Designing a nanobody against an HTH deoR-type domain-containing protein

Target, the HTH deoR-type domain-containing protein: MLAQERHRLILLELESKRQVTVVELKSLLQVSLDTVRRDLERLEREDKLQRVHGGAITKSEEISTNQAFFKRKLTQNEKKQELAKYAVELVQEYQAVSLNAGTTNIEVAKHLAARFDKLTVITNSLRIADILTSKPGFTVIIPGGYLNHEEFSLYGRSIEEEIMSFNSDLTFISINAISLEKGLTDFRQGEAGVINAMLKSAKQKIVVADSSKFETVSYLNICGLNQIDAVITDSYMDEELQVLYEQQNISIINASRM

Starting nanobody, numbered sequentially rather than by an antibody scheme: QVQLAESGGGLVQAGGSLRLSCAASGRTDGFELNGWFRQAPGKERDFVAGINLDSGRAYYADSVKGRFTITRDNYKNTLYLQMDSLKPEDTAVYYCKGALSPPGTVIREPVWGQGTLVTVSS

Modelled complex:
């Protein structure tokens, strides 16, 4: 099959599905993974799609699409699965846990559902709530508010007030960026109030962030590192950086702690 | 409760050496010594050297790499900082630090020493 024909099929598949994995494309095109990756590199150079780790997504120019969410869901997925295994080790049956919206917390929620029979979960994420419908033993609290269509999440002052009316044993905060200099930062304006409410109402204040989020900065300031107790991350976090975070009194939890 | 005591500070000429010690005493369950910091007059406390609590590997600020060596004796609950080829800019109060893990959590709380003055004359 000629490269032009492969590229056409890739773009048609993206138009219908909005996202594809390299494994799906290997099966569709019957070529090696290396050939698929080269094809995706070429098409990205031609500005016809966006590459993510493990696949590609449509090059959408419209603000109303969920493109940014799906890109983040595919990005660093193996690292998110690894850190989710560590997160569930901190949880005990019958505890109250809050999870804000985010693709990392989707993986945490999946692991909680697989591991426990009885939890109370507070979330503003429609995706997390949907996952937990499979767990009738869980008490799932979904505070009502305004919908962020791009993030599948609820936000607003009423959600923040309702979150503050609970006392959770721990919170897992999904964040876009964390750095020594700027603390927690994000791009989701509606999420900042939810994050701060969850941090204030939890006994243990835990960030879940794959190693790619460290020493990056997004444009919204959320809070300083003094507002959190620990970060759960994957095994690829730089060891020297771990020492620097411990210097700031932030416990780093990864495979070597487990 | 854990108490940290630094010793070995003092006045030394540039190019000289000092060895700092930090002894932990009291209730040391769940406590590990893990770092040295310094504070020059009018400046914030800066990282000098640390031990990754998981791997046991030592890491150093760029300004001290190759001159300073951190070691830990877990049996004696003592942390050391060997400082060689000292420079006037190494003049500071040096603090040791440990991490306390309360029972039932992996979250650590910092414990600081009182500090020991190191003065390096030119």
């Amino acid at each position: 099959m000629l490269a032009q024909e492969r590229h056409r099929l890739i773009l048609l598949e993206l138009e219908s599905k909005r996202q594809v994995t390299v494994v799906e494309l290997k099966s569709l095109l019957q070529v090696s993974l290396d050939t698929v990756r080269r094809d995706l590199e070429r098409l990205e150079r031609e500005d016809k799609l966006q590459r993510v780790h493990g696949g590609a997504i449509t090059k959408s120019e419209e603000i109303s699409t969920n493109q940014a969410f799906f890109k983040r869901k595919l990005t660093q997925n193996e690292k998110k699965q690894e850190l989710a295994k560590y997160a569930v080790e901190l949880v005990q049956e019958y505890q109250a846990v809050s999870l804000n919206a985010g693709t990392t917390n989707i993986e945490v929620a999946k692991h909680l559902a697989a591991r426990f029979d009885k939890l109370t979960v507070i979330t503003n994420s429609l995706r997390i709530a949907d996952i937990l419908t499979s767990k009738p033993g869980f008490t799932v609290i979904i505070p009502g508010g305004y919908l962020n269509h791009e993030e599948f999440s609820l936000y607003g002052r009423s959600i923040e007030e309702e979150i503050m009316s609970f006392n959770s044993d721990l919170t897992f905060i999904s964040i876009n960026a964390i750095s020594l200099e700027k603390g927690l930062t994000d791009f989701r304006q509606g999420e900042a109030g939810v994050i701060n409410a969850m941090l204030k109402s939890a006994k243990q204040k835990i960030v879940v962030a794959d190693s790619s989020k460290f020493e990056t900065v997004s444009y919204l300031n959320i809070c300083g590192l003094n507002q959190i107790d620990a970060v759960i991350t994957d095994s690829y976090m730089d060891e020297e950086l771990q020492v620097l975070y411990e210097q700031q009194n932030i416990s780093i939890i990864n495979a070597s702690r487990m | 409760q854990v108490q940290l005591a630094e010793s070995g500070g003092g006045l030394v000429q540039a190019g000289g050496s000092l060895r700092l010690s930090c002894a932990a005493s009291g209730r040391t369950d769940g406590f590990e010594l893990n770092g040295w910091f310094r504070q020059a007059p009018g400046k914030e406390r800066d990282f000098v050297a640390g031990i990754n609590l998981d791997s046991g590997r030592a890491y150093y600020a760029d300004s001290v790499k190759g001159r300073f060596t951190i070691t830990r004796d877990n049996y004696k609950n003592t942390l050391y900082l060997q400082m060689d080829s000292l420079k006037p800019e190494d003049t500071a109060v040096y603090y040791c630090k440990g991490a306390l893990s309360p029972p039932g959590t992996v979250i650590r709380e910092p414990v600081w020493g009182q500090g020991t003055l190191v003065t390096v004359s030119s």

Every structure and binding effect described here is computed, not measured.

1. Problem: Judge the p.Arg108Leu variant, in the binder's CDR3: does predicted binding drop? Solution: No, it climbs sharply. Arg108 forms a salt bridge with target Glu246 and a backbone hydrogen bond to Ser251, but lies against the like-charged Arg257. Leucine gives these up and rests against target Asn249, Ile250 and Ser251, while binder Leu53 gains a backbone hydrogen bond to Glu246. Nonpolar packing without the repulsion probably outweighs the lost salt bridge. This variant becomes the baseline.

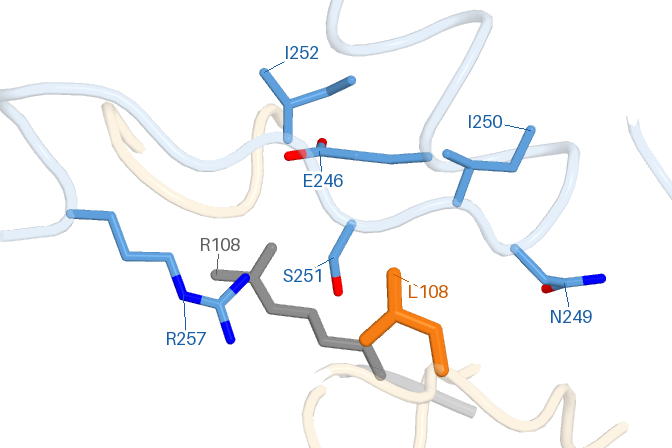
The p.Arg108Leu edit, with the old side chain gray, the new one orange, and target residues including Glu246, Asn249, Ser251 and Arg257 blue. The close-ups each come from a single predicted structure, whose polar contacts are dashed; only those that persist from model to model count as bonds in the text.

2. Problem: Label p.Leu53Tyr, in CDR2, as a predicted gain, loss or neutral change. Solution: Loss. Leu53 leans on target Glu246 and hydrogen-bonds to it through the backbone, whereas tyrosine keeps no consistent contact with the target. Binder Lys97 also loses its hydrogen bond to Gln247. The larger ring may fit poorly beside this target helix. Leu53 stays.

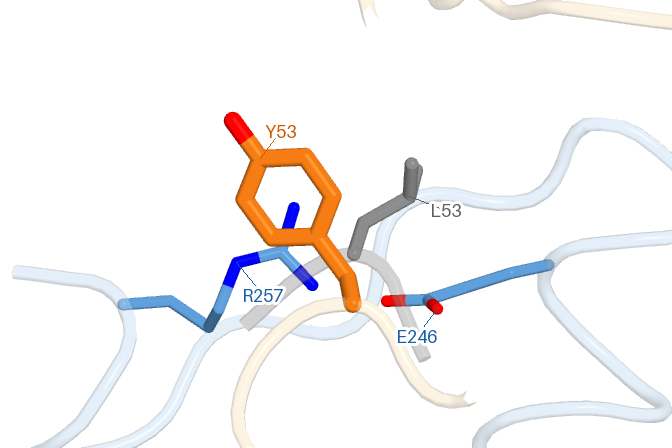
The p.Leu53Tyr edit beside target Glu246 and Arg257.

3. Problem: Do the predictions make p.Val106Ile, in CDR3, worth pursuing? Solution: No, it is expected to bind far worse. Val106 nestles among target Leu90, Gln204, Ile206, Ala230 and Ile253, with backbone hydrogen bonds to the strand residues Gln204 and Ser251. With isoleucine, the binder cannot be placed reliably. This largely hydrophobic pocket may have no room for even an extra carbon, so valine remains.

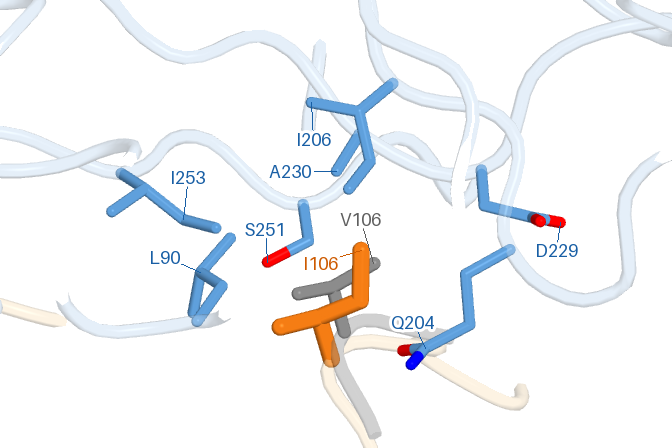
The p.Val106Ile edit amid target Leu90, Gln204, Ile206, Ala230 and Ile253.

4. Problem: Is p.Gly104Arg, in CDR3, a predicted improvement over the baseline? Solution: No, it is a long step backward. Gly104 only grazes target Gln204, yet arginine leaves the binding arrangement uncertain. The contacts do not explain this, though glycine can adopt backbone angles that other residues find costly, and the loop may need them. The edit is dropped.

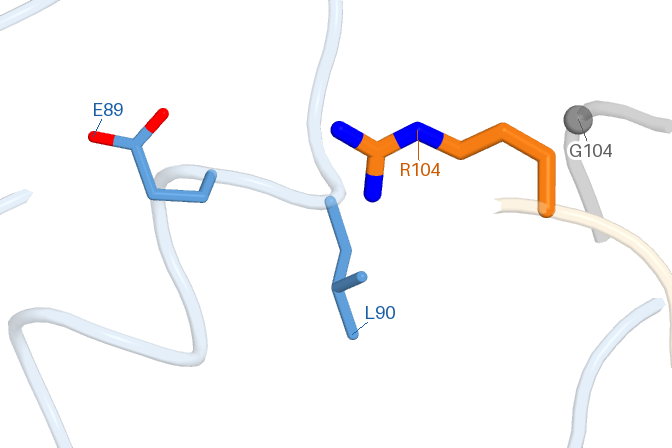
The p.Gly104Arg variant laid onto the baseline pose, near target Glu89 and Leu90.

5. Problem: Could you say whether the smaller, uncharged p.Gly104Thr is favourable for modelled binding? Solution: No, it is strongly unfavourable. In place of glycine's glancing contact with target Gln204, there is again no trustworthy complex. Arginine's length and charge therefore seem unlikely to be the whole story, and a need for glycine's flexibility would fit both results. Gly104 stays.

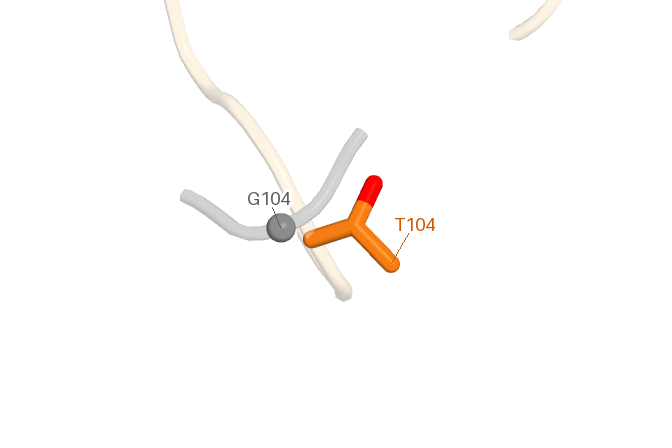
The p.Gly104Thr variant laid onto the baseline pose, with no target residue close enough to draw.

6. Problem: Judge the p.Thr105Asp variant, also in CDR3: does predicted binding drop? Solution: Yes, steeply. Thr105 just brushes target Gln204, and the aspartate variant has no dependable placement. So slight a contact cannot account for the loss. Perhaps a negative charge unsettles the loop next to Val106 and its pocket. Threonine is kept.

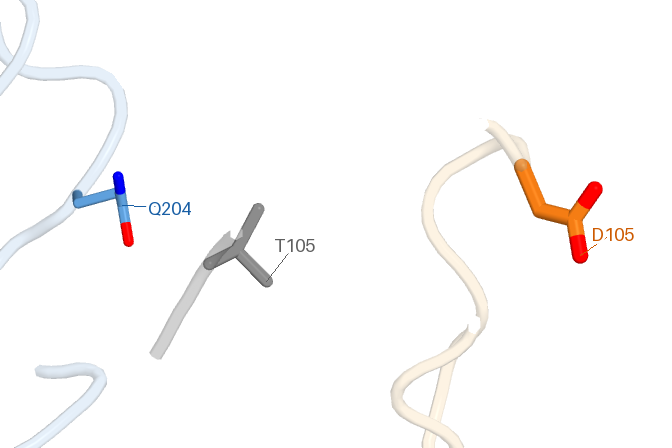
The p.Thr105Asp variant laid onto the baseline pose, beside target Gln204.

7. Problem: Label p.Leu108Met, in CDR3, as a predicted gain, loss or neutral change. Solution: Gain. Leu108 touches target Asn249, Ile250 and Ser251, and methionine keeps Asn249 and Ser251 while letting go of Ile250. The contacts alone do not explain the improvement, but a flexible, unbranched and still nonpolar side chain may settle more comfortably where the target's loop becomes a strand. Met108 joins the baseline.

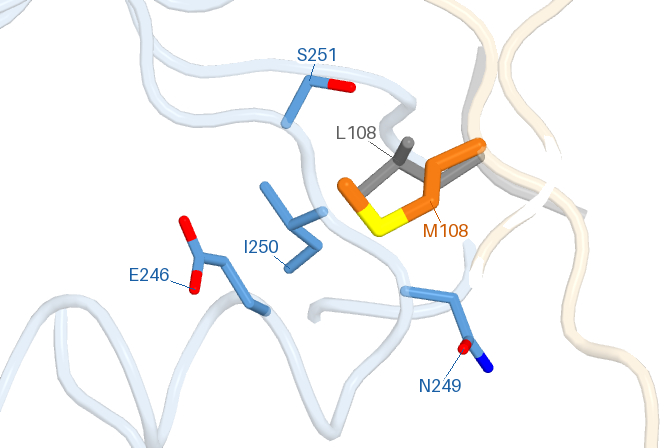
The p.Leu108Met edit near target Glu246, Asn249, Ile250 and Ser251.

8. Problem: Do the predictions make p.Arg57Tyr, in CDR2, worth pursuing? Solution: No, modelled binding is much worse. Arg57 makes a salt bridge with target Glu239, on a helix rich in glutamates. Tyrosine cannot supply the positive charge, and no convincing complex emerges. That charge pair probably helps anchor CDR2, and Arg57 is retained.

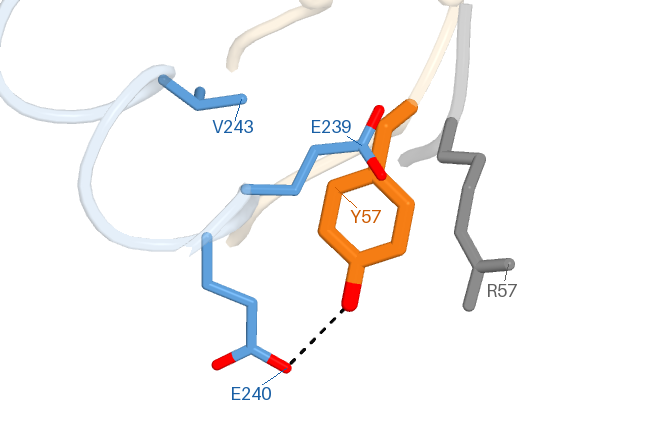
The p.Arg57Tyr edit near target Glu239, Glu240 and Val243.

9. Problem: Is p.Tyr59Leu, in CDR2, a predicted improvement over the baseline? Solution: Yes, an improvement. Tyr59 hydrogen-bonds to target Glu239 and lies across Glu239, Glu240 and Val243. Leucine releases Glu239, keeps Glu240 and Val243, and reaches Leu244, which binder Phe47 stops touching. Binder Asn52 also gains a hydrogen bond to Gln242. An aliphatic side chain seems to suit the helix's hydrophobic patch well enough to repay tyrosine's lost bond. Leu59 is carried forward.

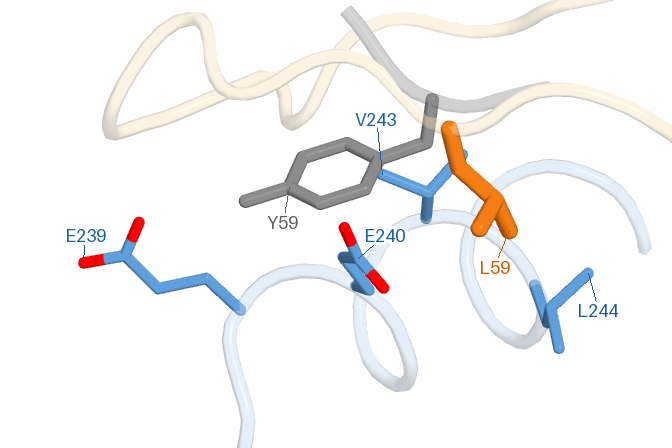
The p.Tyr59Leu edit against target Glu239, Glu240, Val243 and Leu244.

10. Problem: Could you say whether p.Val106Leu, in CDR3, is favourable for modelled binding? Solution: No, it is very unfavourable. Of valine's pocket, leucine retains only target Ile253, and it now meets Met258. The backbone hydrogen bonds to Gln204 and Ser251 disappear. As with isoleucine, the larger side chain appears not to fit, however hydrophobic it is. The baseline stands.

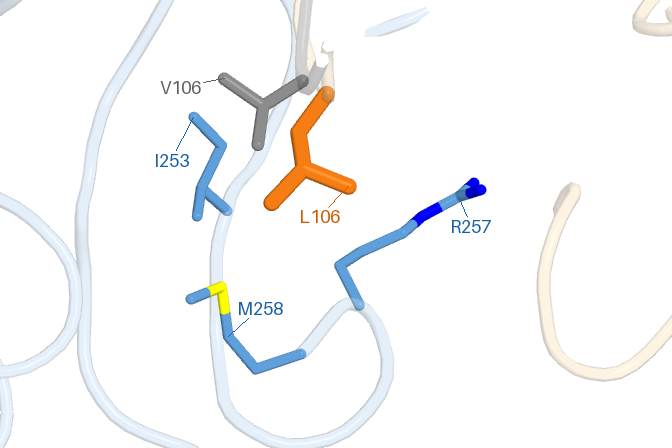
The p.Val106Leu edit, with the old binder laid onto the new pose, near target Ile253, Arg257 and Met258.

11. Problem: Judge the p.Val106Asn variant: does predicted binding drop? Solution: Yes, heavily. Valine's snug seat among target Leu90, Ile206 and Ile253 gives way to an unresolved binding mode. Asparagine is near valine in size, but its amide is costly to bury among nonpolar groups. Taken together, the edits here suggest that the pocket selects for both shape and hydrophobicity. Val106 stays.

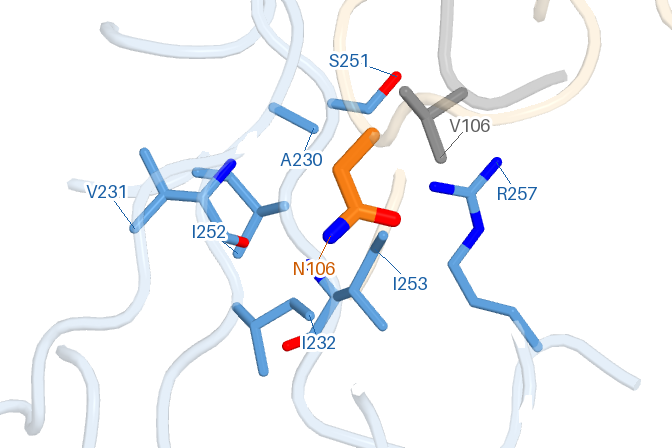
The p.Val106Asn variant laid onto the baseline pose, near target Ala230, Ile232, Ser251 and Ile253.

12. Problem: Label p.Ala58Thr, in CDR2, as a predicted gain, loss or neutral change. Solution: Loss. Alanine and threonine alike only skim target Glu240, so the effect is probably indirect. Binder Arg57 gains a salt bridge with Glu240, but Asn52 loses its hydrogen bond to the Glu239 backbone, and Asp54 loses its bond to Gln242. The branched threonine may nudge the loop out of position. Ala58 is kept.

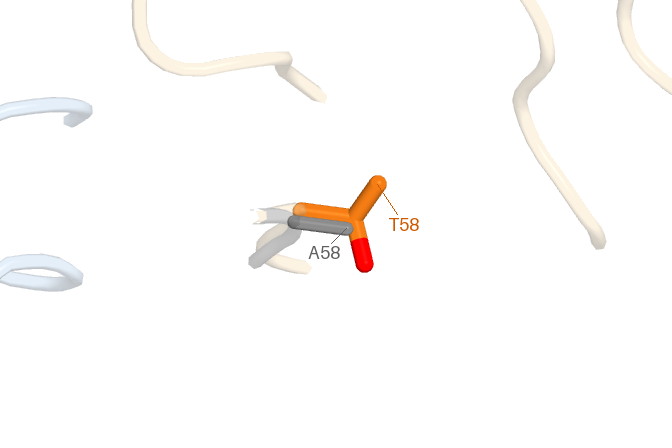
The p.Ala58Thr edit, with no target residue close enough to draw.

13. Problem: Do the predictions make p.Met108Asn, in CDR3, worth pursuing? Solution: No, it is expected to bind far worse. Methionine spans target Asn249 and Ser251, while the shorter, polar asparagine reaches only Asn249. Binder Asn52 also loses its hold on Gln242. Since asparagine is uncharged too, removing the original arginine's charge is apparently not enough, and nonpolar bulk seems to matter. Met108 remains.

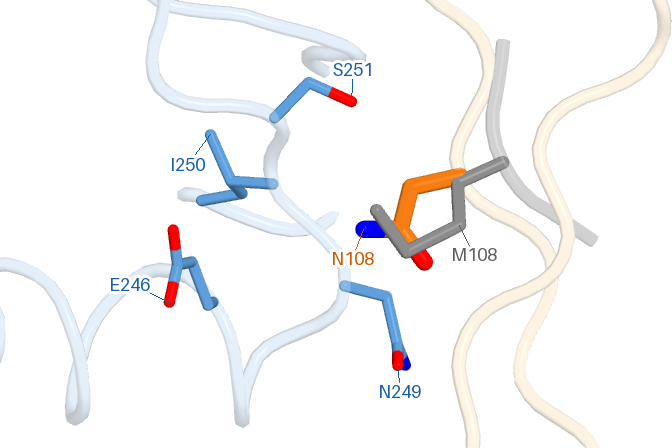
The p.Met108Asn edit near target Glu246, Asn249, Ile250 and Ser251.

14. Problem: Is p.Ile51Val, in CDR2, a predicted improvement over the baseline? Solution: No, it is about on par. Either residue makes only marginal contact with target Val243 and Glu246, which is probably why trimming a carbon matters little. Binder Arg57 picks up a salt bridge with Glu240 and Thr105 a hydrogen bond to Gln204, without clear benefit. The baseline keeps Ile51.

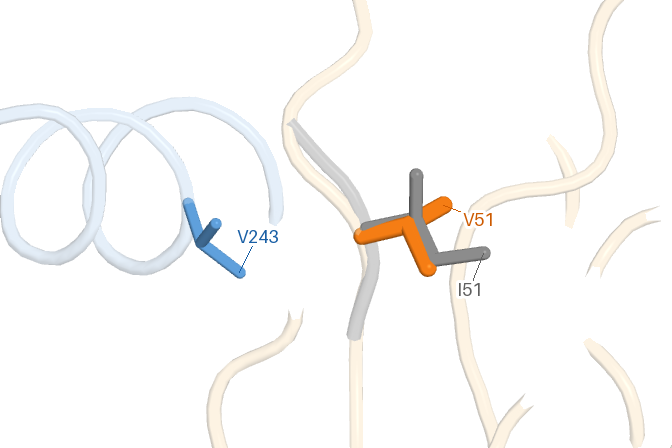
The p.Ile51Val edit near target Val243.

15. Problem: Could you say whether p.Ser55Lys, in CDR2, is favourable for modelled binding? Solution: It is roughly neutral. Ser55 hardly reaches target Glu239, whereas lysine lies along it and hydrogen-bonds to Gln242 and Asn254. Binder Asn52, however, loses its own bond to Gln242, so the gains and losses may simply cancel. Ser55 stays.

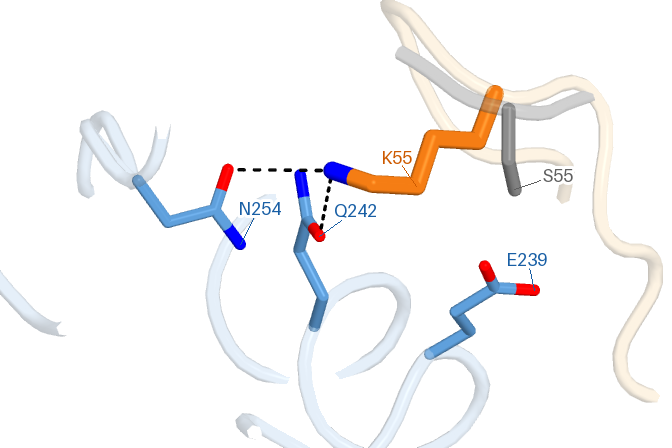
The p.Ser55Lys edit beside target Glu239, Gln242 and Asn254.

The best design overall is variant 9, which differs from the start by p.Tyr59Leu and p.Arg108Met. It is predicted to bind far better than the starting nanobody, through a confidently modelled interface.

Final sequence: QVQLAESGGGLVQAGGSLRLSCAASGRTDGFELNGWFRQAPGKERDFVAGINLDSGRALYADSVKGRFTITRDNYKNTLYLQMDSLKPEDTAVYYCKGALSPPGTVIMEPVWGQGTLVTVSS

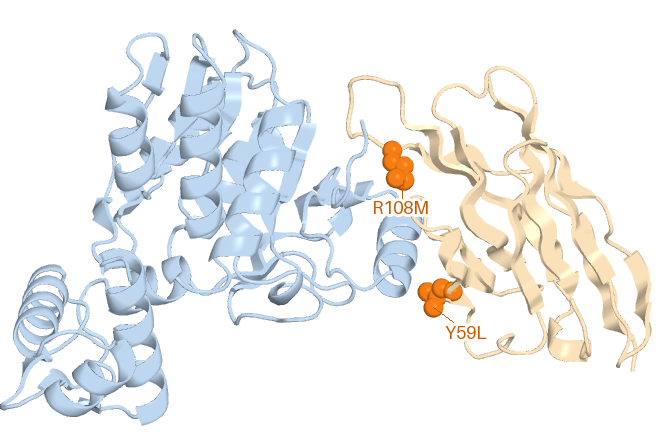
The whole final complex, with the target pale blue, the binder pale orange and the side chains that differ from the start as orange spheres.

What, then, does this target want? The predictions favor a binder that grips both a pocket on the target's strands and the neighbouring helix. In CDR3, they favor valine at 106, filling the pocket while its backbone bonds to target Gln204 and Ser251, and a nonpolar side chain at 108 against Asn249 and Ser251, with methionine the best of those tried.

Along the target helix, they favor binder Arg57 paired with Glu239, Leu59 over Val243 and Leu244, and Leu53 against Glu246. Binder Asn52 and Asp54 hydrogen-bond to Gln242, while Phe37, Phe47 and Lys97 engage Gln247, though these positions are untested. Val51 and Lys55 are tolerated without predicted benefit.

The predictions argue against a larger or polar residue at binder position 106, arginine or asparagine at 108, tyrosine at 53 or 57, and threonine at 58. They also favor leaving Gly104 and Thr105 alone, since residues that scarcely meet the target may still shape the loop that does.